The target is a NIPSNAP family protein from Bacillales, or possibly one domain of it, and the binder is a 64-residue minibinder.

Target sequence: MLYELRIYDVNPGKMKVIQDRFKDHVIQLFMNHGMKITHFWEDADDANNRLYYVVEHANMETRNLNYNRFRNDPEWMEVKRISELDGPLVNKQESIFMKIQRFSKINKNITSP

Starting binder sequence: MSEDEIEEEMDKYLKLADDEDVVSVKYRREYVEDDGEPKYKATVRIVYKDGSIIEKEEEAPSEA

Modelled complex:
């Protein structure tokens, strides 16, 4: 499994609009294209105007195929166009690609003797 | 080069993440201004186990 941490720097006044776009459209569109959003966060420091989410992929080749199909989906293009009529919602997006470690303590059964 | 062409080019570098010797892959997109002209900028950075780095950056005029 490959995990993608996506980090959005959100333009002033656009945080509610972009979160509604995820809730109402993007989570389902991603799923339709084989991309599962596992977690979603807003930065706890309001001054950062930033949100984070994690997407699960089988591998990078699959991610590239699925994301490019999503990017060119007419339904997504229309959702993006309408949501950005008053300007872009995001000024920067970063992706950090991560591999899960099988020895992770969150896979617990940490049994105290 | 268009934004779409940059994305396709960057996908070639992103596929390197499936290499077992790669330990970090970062991909960044941003919309910036250069002398009042909107631009699209994409950067990929790949780090290998031996510490070697591949870094690629592309820019295009942004189509607002």
């Amino acid at each position: 499994m490959l995990y993608e941490l996506r980090i959005y720097d959100v333009n002033p006044g656009k945080m509610k609009v972009i979160q509604d776009r995820f809730k109402d459209h993007v989570i389902q569109l991603f799923m339709n294209h084989g991309m599962k959003i596992t977690h979603f966060w807003e930065d706890a420091d309001d001054a950062n105007n930033r949100l984070y989410y994690v997407v699960e992929h089988a591998n990078m080749e699959t991610r590239n195929l699925n994301y490019n199909r999503f990017r060119n989906d007419p339904e997504w293009m229309e959702v993006k166009r309408i949501s950005e009529l008053d300007g872009p919602l995001v000024n920067k997006q970063e992706s950090i690609f991560m591999k899960i470690q099988r020895f992770s303590k969150i896979n617990k059964n940490i049994t105290s003797p | 080069m268009s934004e779409d062409e940059i994305e396709e080019e960057m996908d070639k570098y992103l596929k390197l993440a499936d290499d077992e010797d790669v330990v970090s892959v970062k991909y960044r997109r941003e919309y910036v201004e250069d002398d009042g002209e909107p631009k699209y900028k994409a950067t990929v950075r790949i780090v290998y186990k031996d510490g070697s780095i591949i870094e690629k950056e592309e820019e295009a005029p942004s189509e607002a």

The site has two parts. The binder's first strand pairs backbone to backbone with the target strand from N91 to F97, and its first helix lies against a helical face bearing target M60, R63, N64, N68 and R71. All structures and effects on binding described here are computational predictions, and none is a measurement.

The first variant mutates the binder from K to M at position 15 and R to T at position 28. K15, in the helix, grazes target M60 and N64, while R28, in the strand, rests against target K92 and E94. Predicted affinity increases relative to the start, making this the current lead. M15 packs against target M60 and E61, T28 keeps the K92 contact, and binder K26 gains a salt bridge to E94. Better packing and the removal of a positive charge beside K92 could both contribute.

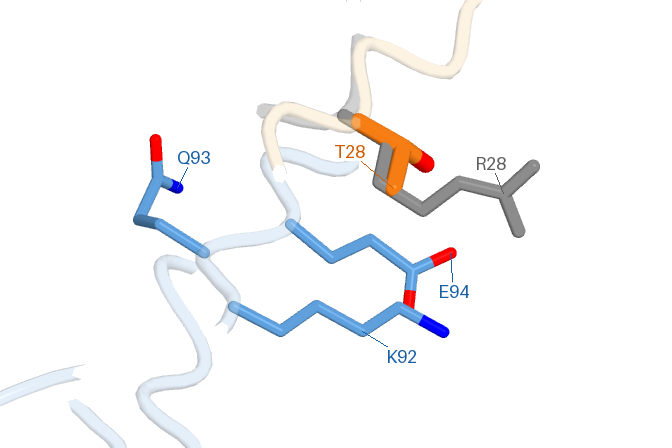
R to T at binder position 28 near target K92, Q93 and E94, with the old side chain gray, the new one orange and target residues blue. The close-ups each come from a single predicted structure, whose polar contacts are dashed; the discussion ignores those that don't recur across predictions.

Next come M to E at position 15, which packs on target M60 and E61, and R to Q at position 29, which hydrogen-bonds to target Q93 and lies near target R6. With these mutations, computed affinity is roughly preserved, and the lead stands. E15 makes only glancing contact, while Q29 keeps the strand pairing and sheds the like charge. A loss at one position may offset a gain at the other.

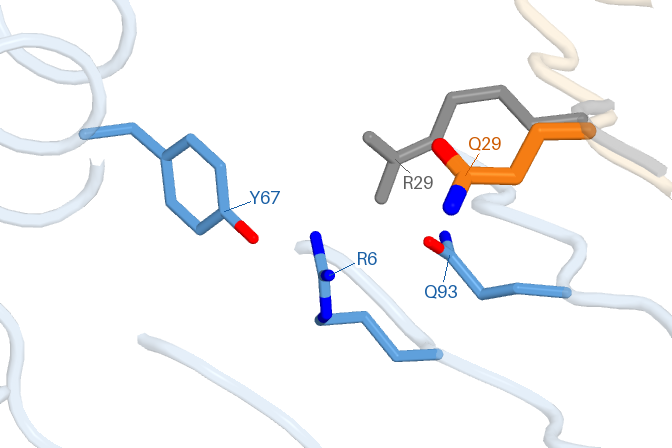
R to Q at binder position 29, with target R6, Y67 and Q93.

L to D at position 14 replaces a helix residue that packs against target M60 and F97. Predicted binding is far weaker, and the mutation is discarded. No reliable bound arrangement emerges, probably because a short, charged side chain is costly to bury against these hydrophobic residues.

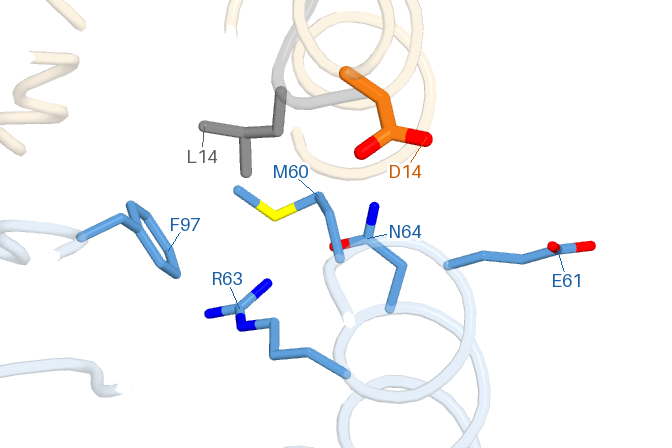
L to D at binder position 14, with target M60, E61, R63, N64 and F97.

M to H at position 15 again alters the residue lying on target M60 and E61. Grafting it onto the current lead loosens the modelled grip, so M15 stays. Histidine touches E61 and hydrogen-bonds to target N64, but leaves M60, and binder D11 loses its backbone hydrogen bond to N64. The new polar contact apparently does not replace methionine's flexible packing.

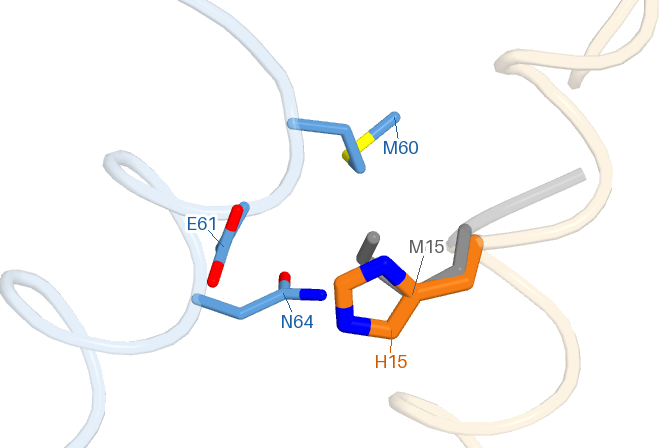
M to H at binder position 15, with target M60, E61 and N64.

T to Y at position 28 and R to Y at position 29 change neighboring strand residues that contact target K92 and Q93, respectively. Engineered into the lead, the pair loosens predicted binding and is set aside. Y28 lies on target E94 instead of K92, binder K26 loses its packing on E94, and Y29 rests on Q93. The rings may be too bulky here, though their effects cannot be separated.

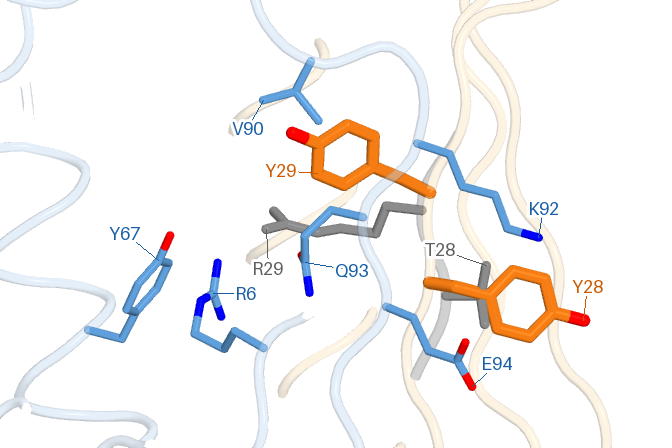
T to Y at binder position 28 and R to Y at position 29, with target R6, Y67 and V90 and the K92 to E94 stretch.

Another variant combines V to A at position 22, a loop residue with a backbone hydrogen bond to target K99, and R to D at position 29, which pairs with Q93 near target R6. Computed affinity increases, and both mutations enter the lead. A22 only brushes K99, and D29 keeps the backbone pairing. Binder E7 and D11 now form salt bridges with target R71, while D4 loses its own. Relief of repulsion with R6 is a plausible cause, although A22 may contribute.

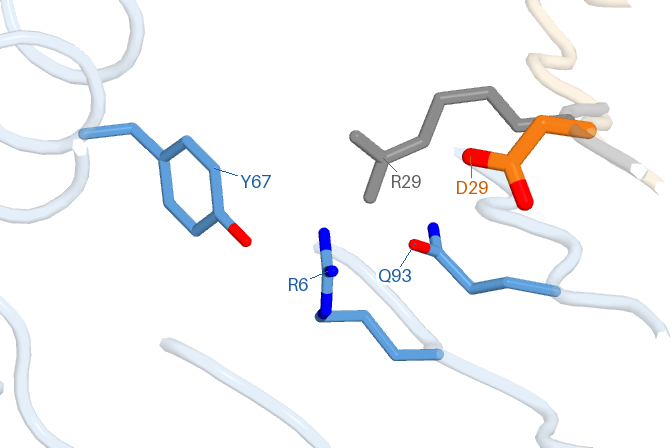
R to D at binder position 29, with target R6, Y67 and Q93.

E to Q at position 7 and E to Q at position 8 neutralize two helix residues. E7 forms a salt bridge with target R71, and E8 lightly touches N68 and R71. Predicted affinity is essentially preserved, and the lead keeps both glutamates. Q7 still lies against R71 and Q8 remains peripheral, suggesting that this salt bridge adds little.

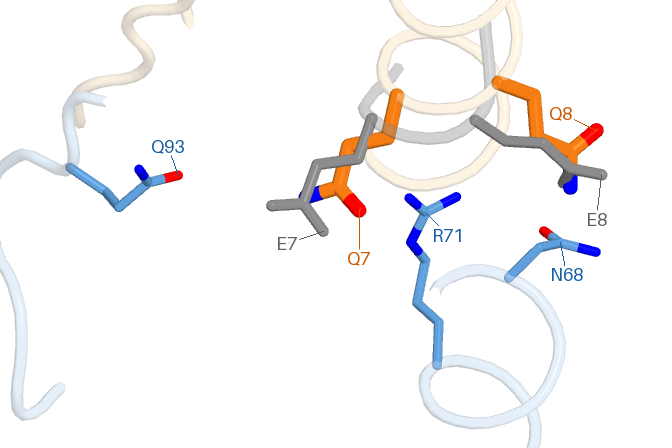
E to Q at binder positions 7 and 8, with target N68, R71 and Q93.

D to T at position 11 accompanies D to Y at position 29. D11 bridges target R63 and R71 and contacts N64, while D29 pairs with Q93. Modelled binding is much weaker, and neither mutation is kept. The complex cannot be placed with confidence. Losing the carboxylate between two arginines is a likely cause, but Y29 also removes an acid and adds bulk.

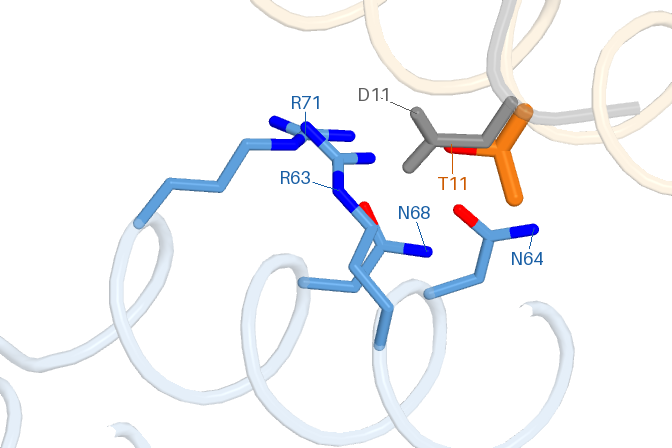
D to T at binder position 11, with target R63, N64, N68 and R71.

D to K at position 4 changes a helix residue that now has no stable contact, and A to N at position 64 changes the binder's last residue, which rests on target P88. Adding them improves the predicted grip, giving a new lead. K4 lies along target R71 and hydrogen-bonds to N72, while the new asparagine stays on P88. Lysine's reach may outweigh its like charge with R71, though neither mutation is tested alone.

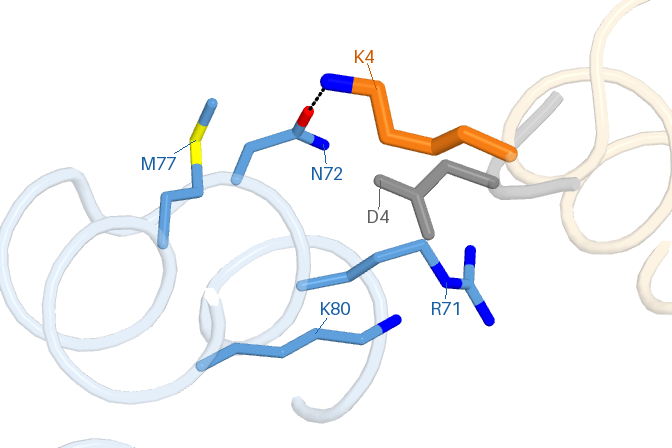
D to K at binder position 4, with target R71, N72, M77 and K80.

P to R at position 38 alters a residue in the binder's second strand with no persistent target contact. The mutation leaves computed binding about the same and is not adopted. Arginine merely skims target P88 and N91, probably too lightly to matter.

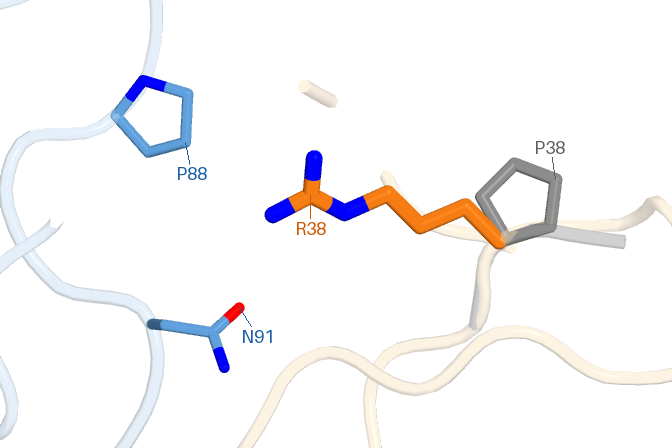
P to R at binder position 38, with target P88 and N91.

K to S at position 4 is paired with V to L at position 25. K4 contacts target R71 and N72, while V25 both pairs with and packs against target F97. Predicted affinity decreases, so the lead is unchanged. Serine loses N72 and scarcely reaches R71. L25 keeps valine's contacts, but binder Y27 stops packing on Q93. Either lost reach or extra bulk in the strand could be responsible.

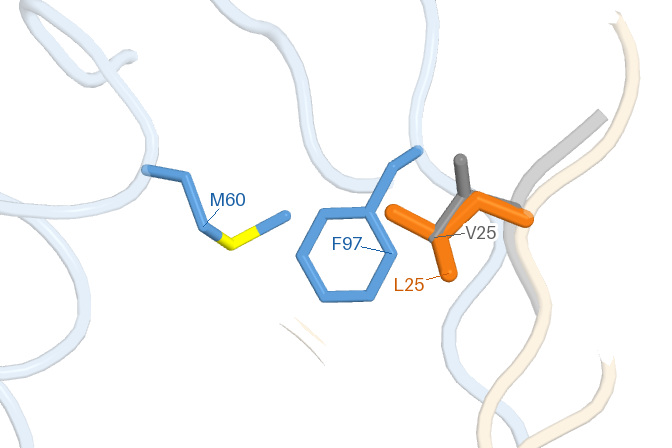
V to L at binder position 25, with target M60 and F97.

I to L at position 6 and E to M at position 59 affect the first helix and third strand, at residues with no steady target contact. With both in place, modelled affinity climbs, and they are carried forward. Neither new residue engages the target, although binder E8 gains a hydrogen bond to target N72. Any benefit is presumably indirect, perhaps through the seating of the helix.

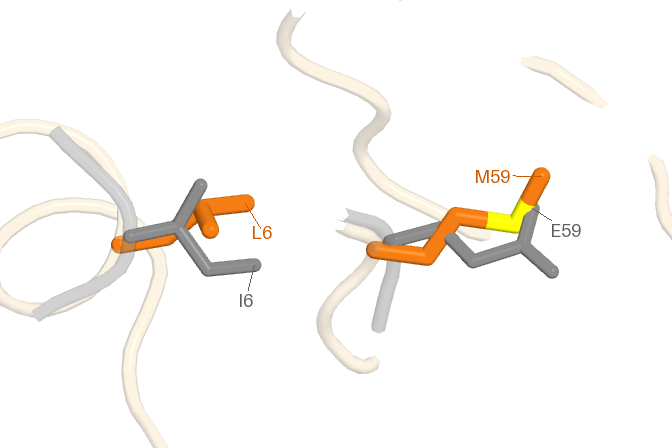
I to L at binder position 6 and E to M at position 59, with no target residue close enough to draw.

K to R at position 26 changes a strand residue lying against target I96. Predicted binding is about the same, and K26 remains. Arginine keeps I96 and adds a salt bridge to target E94, while binder E7 loses its packing on R71. The added ion pair appears to bring little net benefit.

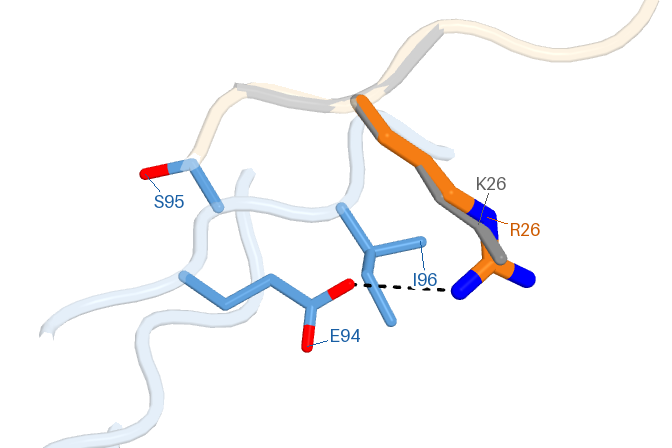
K to R at binder position 26, with target E94, S95 and I96.

D to E at position 11 lengthens the acid contacting target R63, N64 and R71, and D to I at position 29 replaces the one paired with Q93. Together they greatly loosen the computed grip and are dropped. Both residues keep their partners, and I29 adds packing on Q93, but binder E8 loses R71 and N72, and Y31 leaves P88. The longer acid may displace the helix, or isoleucine may suit the neighborhood of target R6 poorly. The contacts alone do not explain so large a decline.

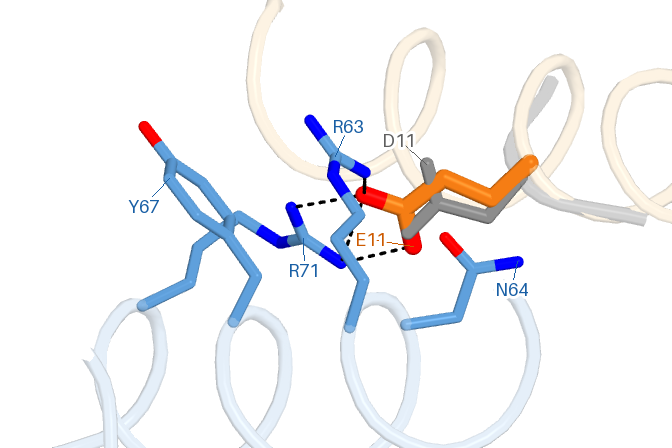
D to E at binder position 11, with target R63, N64, Y67 and R71.

A to G at position 17 trims a helix residue that touched target M60 at the start but has no steady contact in the current lead. The mutation tightens predicted binding and joins the lead. Glycine makes no stable contact either, and binder E7 loses its packing on R71, so the contacts leave this gain unexplained.

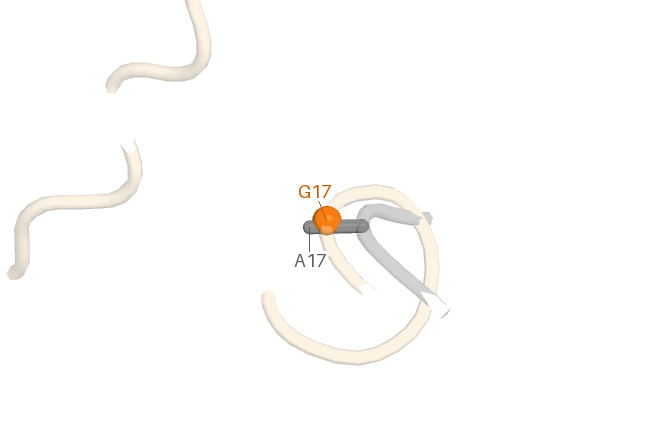
A to G at binder position 17, with no target residue close enough to draw.

L to M at position 14 and V to L at position 25 alter two residues that meet target F97, with L14 also touching M60. Computed affinity falls sharply, and the lead is retained. Both keep their contacts and L25 also reaches M60, but binder K4 loses R71 and N72, and D11 loses its salt bridge to R63. Reshaping this hydrophobic cluster may shift the whole helix.

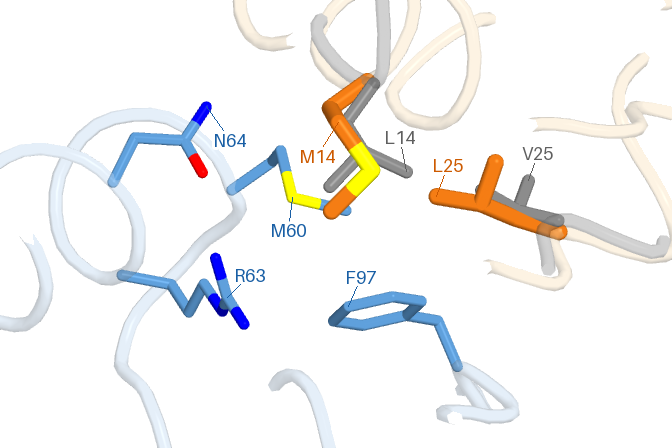
L to M at binder position 14 and V to L at position 25, with target M60, R63, N64 and F97.

E to I at position 30 replaces a strand residue packed against target K92. Predicted affinity is greatly reduced, and E30 is kept. Isoleucine still touches K92, but binder K4 loses R71 and N72, D11 loses its bridge to R63, and binder E63 approaches the like-charged target E4. The acid may help position the binder by complementing K92, even without a defined salt bridge.

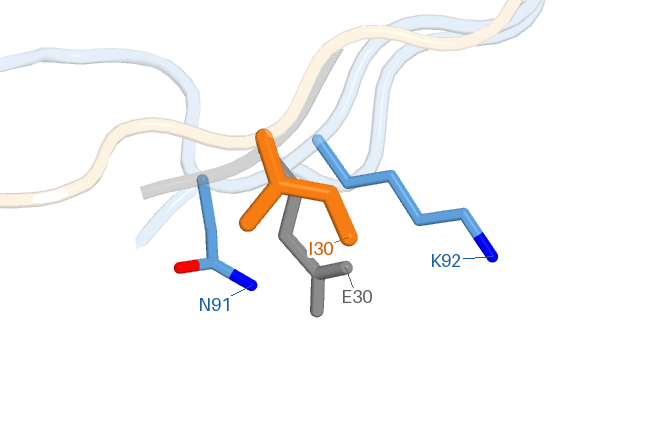
E to I at binder position 30, with target N91 and K92.

The best design overall is the lead formed by A to G at position 17, which also carries K4, L6, M15, A22, T28, D29, M59 and N64. Its interface is modelled with confidence, and its predicted binding is far stronger than that of the start.

Final binder sequence: MSEKELEEEMDKYLMLGDDEDAVSVKYTDEYVEDDGEPKYKATVRIVYKDGSIIEKEEMAPSEN

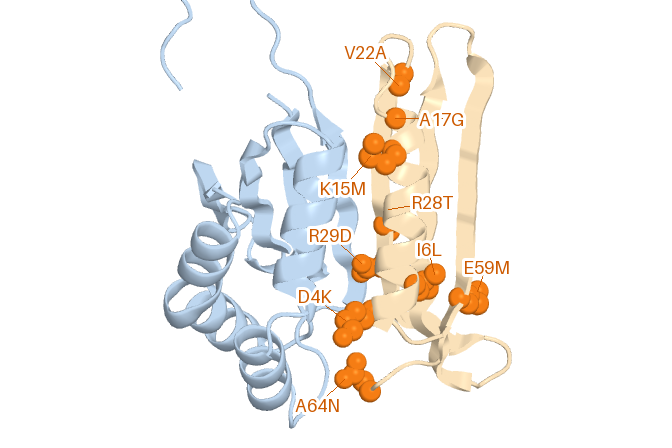
The final complex, with the target pale blue, the binder pale orange and side chains that differ from the start as orange spheres.

For this target, the predictions favor a binder strand paired through positions 25, 27, 29 and 31 with target F97, S95, Q93 and N91, beside a helix covering the M60 face. They favor hydrophobic binder residues around target M60 and F97, specifically L14, M15 and V25, and an acid at position 30 beside K92. On evidence from paired mutations, they also favor a short acid at position 11 between target R63 and R71, a long side chain at position 4 reaching N72, and compact T28 and D29 in place of arginines near target K92 and R6. Binder positions 7, 8, 26 and 38 tolerate the changes tried. The predictions disfavor an acid at position 14, histidine at 15 and isoleucine at 30 and, less certainly, leucine at 25 and bulky residues at 28 and 29.